Nanobody substitutions at an interface with ribosomal protein bS6

The target, small ribosomal subunit protein bS6 from Planctomycetota: MLQTGTYEGMFVLEPTLAGKDWNKVVEHVHGLATKHGAEILASNKWGDRKLAYEIGGHKRGAYMLLYFKGDTQLVTKIDREAQLSDIVLRHVLVRVEAVPPPEEQVAPVPPSAADRK

The starting nanobody: EVQLQASGGGLVQAGGSLRLSCAASRSLSDFKVMGWYRQAPGKQRELVASIWYSGHTYYPDSVKGRFAISRDNAENTVYLQMNSLKPEDTAVYYCNTFTTRLRQFWGQGTQVTVSS

Predicted structure:
């Protein structure tokens, strides 16, 4: 019996490409999962934000929230692909019980400029 | 645990060249990105080159065309070739990495001094 799970992925993406061609970035991120047999359940653009710290010359990133379903053994491969991608600056994958309603998938209010001091 | 050993700094006349080396204690396949930063007295530390797992490189405008980052995976070493050096390139240079799990490590600095 296959062990299938539902996953939430927060992806922080290279901001120059994301600003020029969001669809290409979406194709790349979705491809990380789908090439290992995962099914995309939901995909949301959260927008461009300042990073807490610079990564390899990037001070900002474009955020994407992704929900996908797949074999739990294949999630390790998806995680590794994201680790090695230079389009994905940072990511977090978490197993979840279910995809939340669409209104709970929207970006939170960004922290104020004072919070960044 | 990652240790980074930077070397190759020194005194050079304006217009000259230097090559910095950064030897890592682990395979370069463990790193998402490696880079070189510099810090001059009274200034903020700034990135001058990075090389990503895929082989892509990045340079800020201040050094683009003069500096080149490269790597030798067999020797677990990253290099910074610095050409057409200017007095404003005078700084302590630091090797840096983020692992594929985004843990950050710094090497000790190596002084580069460019005389006019």
């Amino acid at each position: 019996m296959l062990q299938t799970g539902t996953y939430e992925g927060m992806f922080v993406l290279e901001p120059t490409l994301a600003g020029k061609d969001w669809n290409k970035v979406v194709e790349h991120v979705h491809g990380l999962a789908t090439k290992h047999g995962a099914e995309i359940l939901a995909s949301n653009k959260w927008g461009d934000r300042k990073l807490a710290y610079e990564i390899g010359g990037h001070k900002r990133g474009a955020y994407m929230l992704l929900y996908f379903k797949g074999d739990t053994q294949l999630v390790t491969k998806i995680d590794r692909e994201a680790q090695l991608s230079d389009i994905v600056l940072r990511h977090v994958l978490v197993r979840v019980e279910a995809v939340p309603p669409p209104e709970e998938q929207v970006a939170p209010v960004p922290p104020s400029a004072a919070d960044r001091k | 645990e990652v240790q980074l050993q930077a070397s190759g700094g020194g005194l050079v006349q304006a217009g000259g060249s230097l090559r910095l080396s950064c030897a890592a204690s682990r395979s370069l396949s463990d790193f998402k990105v490696m880079g070189w930063y510099r810090q001059a007295p009274g200034k903020q530390r700034e990135l001058v080159a990075s090389i990503w797992y895929s082989g892509h490189t990045y340079y800020p405008d201040s050094v683009k065309g003069r500096f080149a980052i490269s790597r030798d995976n067999a020797e677990n070493t990253v290099y910074l070739q610095m050409n057409s050096l200017k007095p404003e390139d005078t700084a302590v240079y630091y090797c840096n990495t983020f692992t594929t799990r985004l843990r950050q490590f710094w090497g000790q600095g190596t002084q580069v001094t460019v005389s006019s």

The site on the target comprised a loop from Tyr53 to His58, helical residues Ala82 to Leu84, loop residues Ser85, Asp86 and Val88, and a strand from Leu89 to Val92. The nanobody met it with all three CDRs and part of its framework. Numbering is sequential along each chain and follows no antibody scheme. Every structure and binding outcome here comes from computation, not experiment. Each candidate was compared with its parent sequence, the best design up to that point.

1. Changing phenylalanine 98 to glutamate and arginine 101 to asparagine, both in CDR3, was predicted to stabilize the complex. Phe98 had rested against target Tyr53 and Ile55. Glu98 kept the Ile55 contact and formed a salt bridge with target Arg90, while Asn101 gave up the arginine's bridge to target Asp79 and its contact with Gln83. Binder Ser29 and Phe31 also gained backbone hydrogen bonds to Gln83. Pairing an acid with Arg90 plausibly helped, although the substitutions were not tested separately. This candidate became the parent sequence.

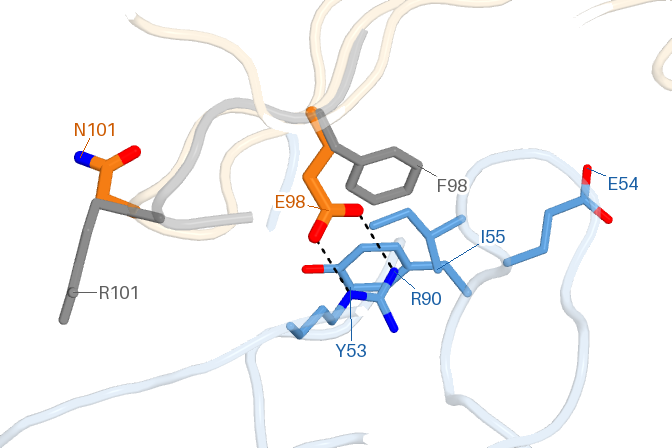
Phenylalanine 98 to glutamate and arginine 101 to asparagine near target Tyr53, Glu54, Ile55 and Arg90, with the old binder laid onto the new pose (old side chains gray, new orange, target residues blue). Each close-up shows one of several predicted models, with close polar atoms joined by dashes; some don't hold up in repeat predictions, and the text doesn't count them.

2. With serine 50 to tyrosine and tyrosine 58 to glutamine in CDR2, the modelled interface deteriorated sharply, and no reliable binding arrangement emerged. Ser50 had sat against target Gly56 and hydrogen-bonded to its backbone, whereas Tyr58 had only grazed Gly56 and Gly57. A ring at position 50 may not fit so close to the target's main chain. The parent sequence stood.

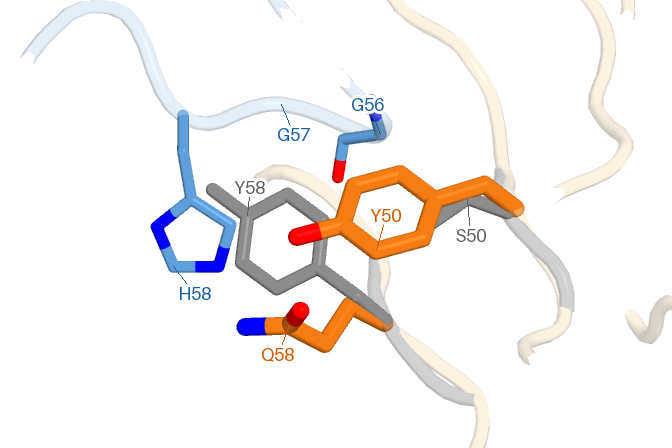
Serine 50 to tyrosine and tyrosine 58 to glutamine, overlaid on the parent's pose beside target Gly56, Gly57 and His58.

3. Tryptophan 52 to tyrosine, together with glutamate 98 to threonine, greatly decreased predicted affinity. Trp52 in CDR2 had spanned target Ile55, Gly56, His58 and Leu89. Tyrosine offers a smaller ring, and threonine cannot form a salt bridge with target Arg90. Either loss could have mattered, but the candidate could not be placed with confidence and was dropped.

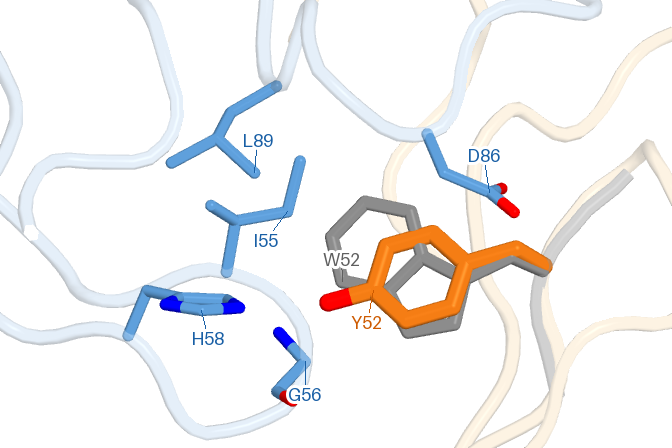
Tryptophan 52 to tyrosine, overlaid on the parent's pose with target Ile55, Gly56, His58, Asp86 and Leu89.

4. For serine 54 to aspartate with leucine 102 to asparagine, the predicted effect was strongly negative. Ser54 in CDR2 had hydrogen-bonded to target Asp86, and the aspartate put a like charge beside it, probably causing repulsion. In CDR3, Leu102 had contacted target Arg90, Val92 and Pro111 and made a backbone hydrogen bond to target Tyr53. Asn102 exchanged these for a hydrogen bond to the backbone of target His91. Neither substitution was kept from this candidate.

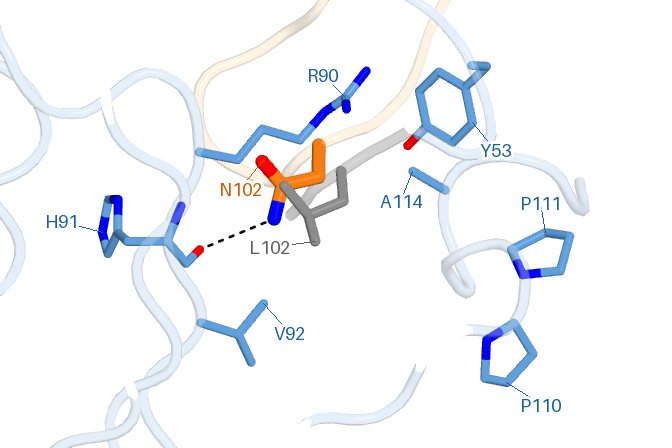
Leucine 102 to asparagine among target Tyr53, Arg90, His91, Val92, Pro110, Pro111 and Ala114.

5. When tyrosine 58 to phenylalanine accompanied leucine 102 to asparagine, the modelled interaction got stronger. Phe58 remained peripheral, just brushing target Gly56. Asn102 again lost target Val92 and Pro111 and bonded to the His91 backbone, but this time preserved the contacts with target Tyr53 and Arg90. Binder Lys32 and Leu47 also gained packing against target Gln83 and Gly56, respectively. Since asparagine was compatible with an improvement, Asp54 was the likelier problem in candidate 4. Both substitutions entered the parent sequence.

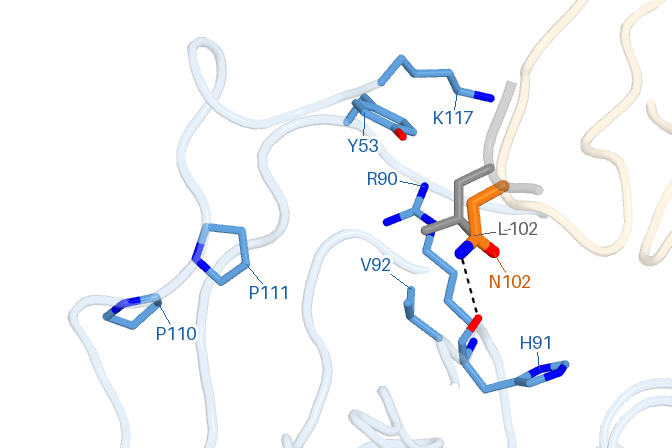
Leucine 102 to asparagine among target Tyr53, Arg90, His91, Val92, Pro110, Pro111 and Lys117.

6. Tyrosine 53 to isoleucine and threonine 100 to glutamate were predicted to destabilize the complex severely, leaving its geometry uncertain. Binder Tyr53 in CDR2 had covered Gln83 and Leu84 on the target helix, and Thr100 in CDR3 had also touched Gln83. Isoleucine lacks the ring's reach, and glutamate may have brought an unwelcome charge toward target Asp79. The candidate was set aside.

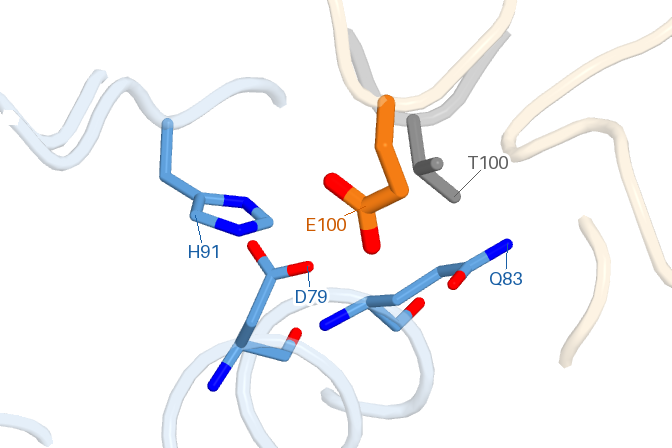
Threonine 100 to glutamate with target Asp79, Gln83 and His91.

7. In CDR1, serine 29 to asparagine and lysine 32 to proline made the modelled interaction much weaker, with no dependable pose. Lys32 had hydrogen-bonded to the backbone of target Ala82, Gln83, Ser85 and Val88 and lain against Gln83 and Leu89. An amino group suits the carbonyls exposed at a helix end, and proline has no such donor. Ser29 had bound target Gln83 through its backbone, so the lysine seemed the greater loss. The parent sequence was retained.

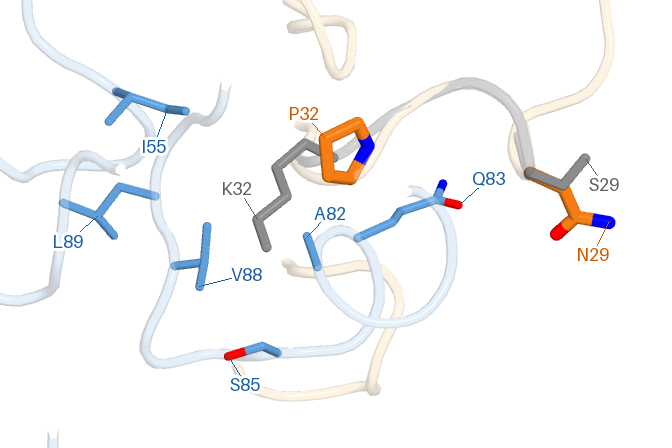
Lysine 32 to proline and serine 29 to asparagine, overlaid on the parent's pose with target Ile55, Ala82, Gln83, Ser85, Val88 and Leu89.

8. Predicted affinity decreased with phenylalanine 31 to asparagine and tyrosine 53 to valine. Asn31 in CDR1 lost the backbone hydrogen bond that Phe31 had made to target Gln83, and binder Ser29 lost its own. Val53 still reached target Leu84 but no longer Gln83. The smaller side chains apparently loosened the hold on the helix, and neither was carried forward.

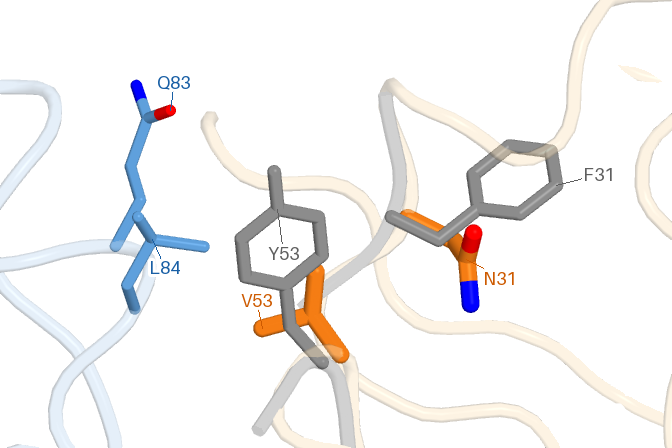
Tyrosine 53 to valine and phenylalanine 31 to asparagine with target Gln83 and Leu84.

9. Valine 33 to alanine plus serine 50 to arginine had a large negative predicted effect. Val33 in CDR1 had packed against target Ile55, which alanine would reach less well. Arginine, like the earlier tyrosine, was probably too bulky for the serine's place against target Gly56. No trustworthy pose was available to confirm this, and the parent sequence stayed.

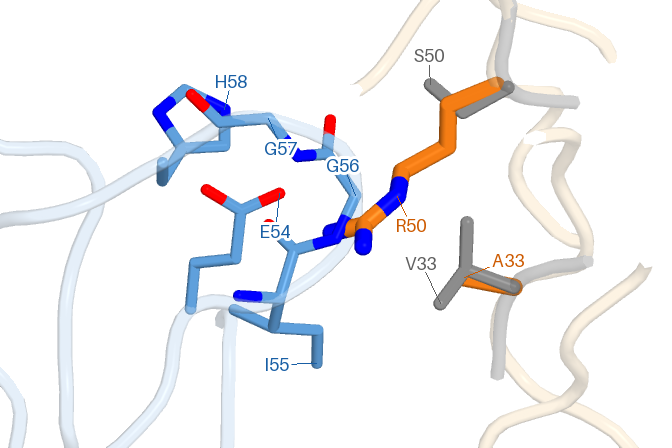
Serine 50 to arginine and valine 33 to alanine, overlaid on the parent's pose along target Glu54 to His58.

10. The modelled interface deteriorated greatly on changing lysine 32 to leucine and arginine 103 to glutamine, and the binder's placement became uncertain. Arg103 in CDR3 had made no stable contact with the target, which directs suspicion toward position 32. Leucine can pack but, like proline, cannot replace the lysine's hydrogen bonds to the backbone around the end of the target helix. The candidate was discarded.

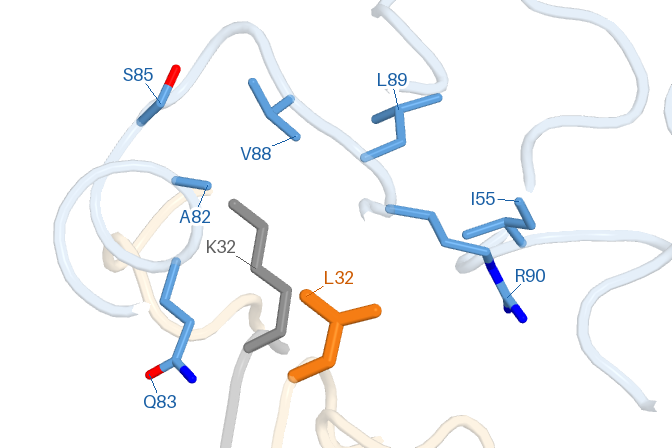
Lysine 32 to leucine with target Ile55, Ala82, Gln83, Ser85, Val88, Leu89 and Arg90.

11. Phenylalanine 31 to tyrosine with serine 50 to glutamate was predicted to destabilize the complex greatly and gave no convincing pose. Phe31 had bound target Gln83 through its backbone, which tyrosine could in principle also do. Glutamate is longer than serine and lacks its hydroxyl for bonding to target Gly56. Aromatic, basic and acidic replacements for Ser50 had now all fared badly, suggesting limited room, though each came with another substitution. The parent sequence was unchanged.

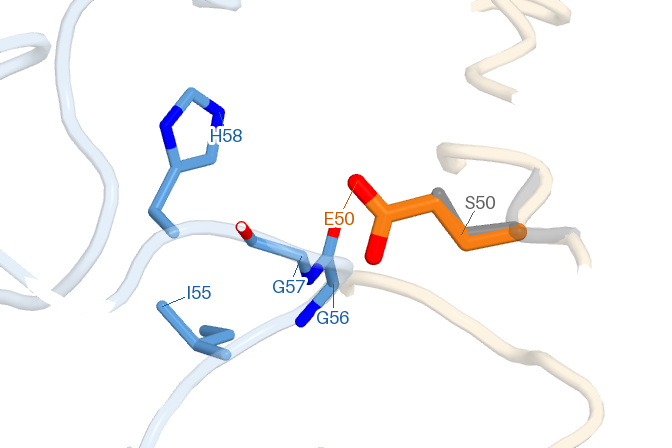
Serine 50 to glutamate, overlaid on the parent's pose with target Ile55, Gly56, Gly57 and His58.

12. Serine 29 to lysine and asparagine 102 to aspartate lowered predicted affinity by a wide margin. Lys29 lost the backbone hydrogen bond to target Gln83 and only skimmed target Arg80. Asp102 lost the bonds to target Tyr53 and His91 and made no salt bridge with nearby Arg90. Aspartate lacks asparagine's amide donor, which may explain the loss at His91. Binder Lys32 and Tyr53 also stopped packing against Gln83, and the candidate was not kept.

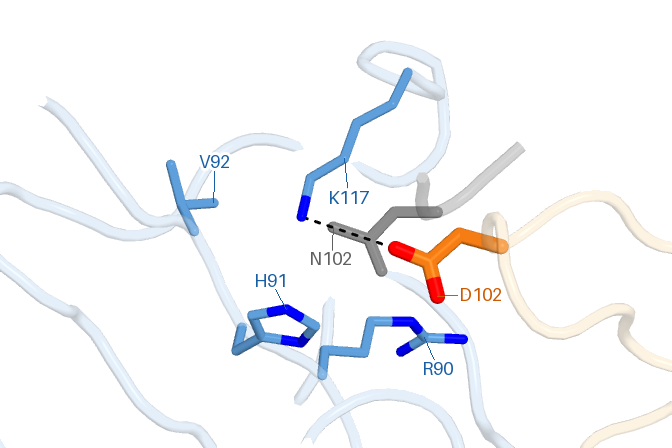
Asparagine 102 to aspartate with target Arg90, His91, Val92 and Lys117.

13. With serine 54 to aspartate and threonine 100 to aspartate, the modelled interaction became far weaker and the nanobody adopted a different pose. Asp54 paired with target Arg116 in place of the serine's bond to Asp86, and Asp100 paired with target Arg90 in place of the threonine's contact with Gln83. These salt bridges apparently could not compensate for leaving the original arrangement. The parent sequence remained.

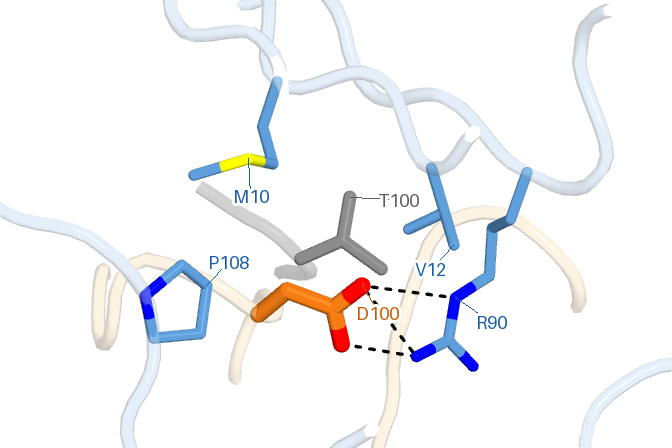
Threonine 100 to aspartate near target Met10, Val12, Arg90 and Pro108, with the old binder laid onto the new pose.

14. The predicted effect of aspartate 30 to glycine and glutamate 98 to valine was strongly negative. Asp30 in CDR1 had made only glancing contact with target Gln83, and glycine made no steady contact. Val98 packed against target Tyr53 and Ile55, as the original phenylalanine had, but lost the Arg90 salt bridge. This supported a role for the charge at position 98, although glycine may also have loosened CDR1, where Ser29, Lys32 and Val33 each gave up a contact. Neither substitution was adopted.

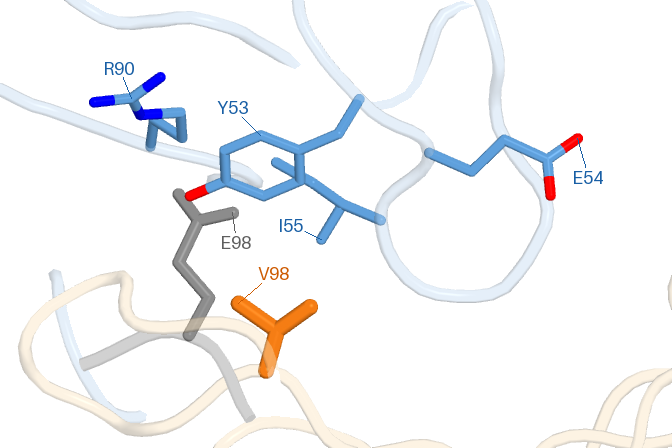
Glutamate 98 to valine with target Tyr53, Glu54, Ile55 and Arg90.

15. Tryptophan 52 to methionine combined with glutamate 98 to tryptophan caused a steep fall in predicted affinity, and the complex could not be modelled reliably. Flexible methionine would be a poor stand-in for the broad ring between the target loop and Leu89, while Trp98 offered bulk but no charge for target Arg90. As in candidate 3, the two effects could not be separated, and the parent sequence stood.

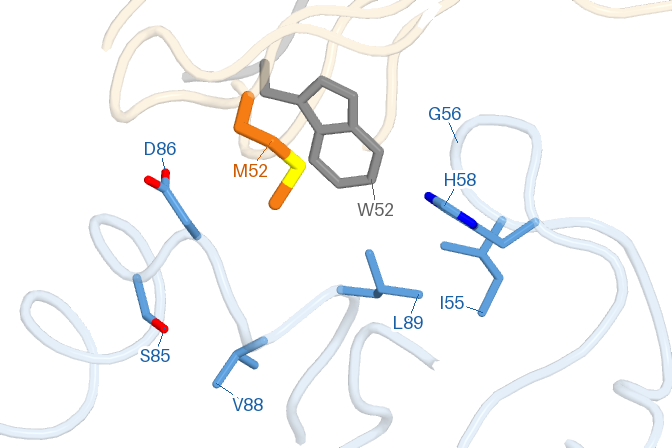
Tryptophan 52 to methionine with target Ile55, Gly56, His58, Ser85, Asp86, Val88 and Leu89.

16. Serine 54 to methionine and threonine 100 to serine made the modelled interface deteriorate substantially. Met54 touched target Leu84 but gave up the hydrogen bond to Asp86, while Ser100 preserved the contact with target Gln83. Binder Ser29 and Tyr53 also lost contacts with Gln83, and Asn102 lost its bond to target Tyr53. As with aspartate at position 54, losing the hydroxyl was a plausible cause. This candidate was also dropped.

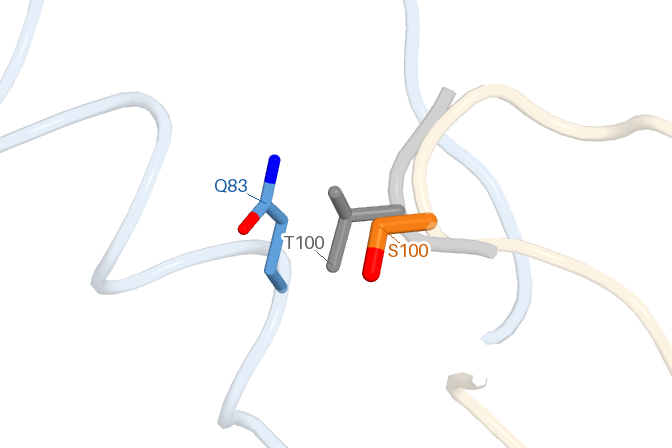
Threonine 100 to serine beside target Gln83.

The best design was candidate 5, carrying tyrosine 58 to phenylalanine, phenylalanine 98 to glutamate, arginine 101 to asparagine and leucine 102 to asparagine. Its interface was modelled with confidence, and its predicted affinity was far above that of the starting nanobody.

The final sequence: EVQLQASGGGLVQAGGSLRLSCAASRSLSDFKVMGWYRQAPGKQRELVASIWYSGHTFYPDSVKGRFAISRDNAENTVYLQMNSLKPEDTAVYYCNTETTNNRQFWGQGTQVTVSS

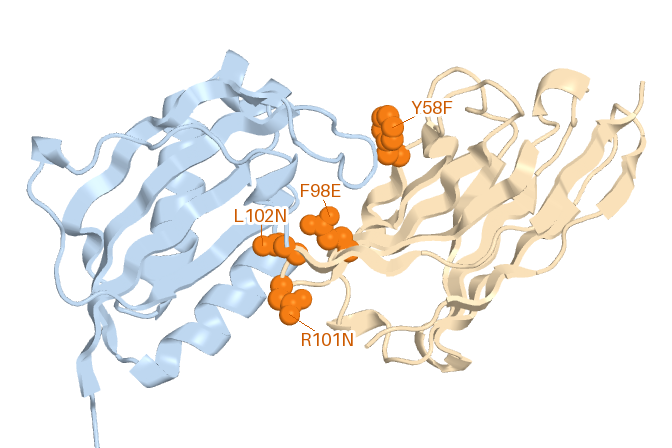
The whole final complex, with the target pale blue, the binder pale orange and side chains that differ from the start shown as orange spheres.

Because substitutions always came in pairs, preferences at single positions remain inferences. At the target helix, the predictions favored binder Lys32 bonding to the backbone, a ring at binder position 53 over Gln83 and Leu84, and CDR1 backbone bonds to Gln83. Along the target loop, they favored Val33 against Ile55, a small hydroxyl side chain at position 50 against Gly56, and the broad Trp52 reaching across to Leu89. Binder Ser54 suited target Asp86. At the strand, they favored glutamate at position 98 for Arg90 and a neutral amide at 102 for the His91 backbone.

The predictions argued against bulk at binder position 50, acids at 54, 100 or 102, and replacing the hydrogen bonds or salt bridge at 32, 54 and 98 with hydrophobic side chains. Overall, they favored polar groups matched to specific target partners around a preserved patch of aromatic packing.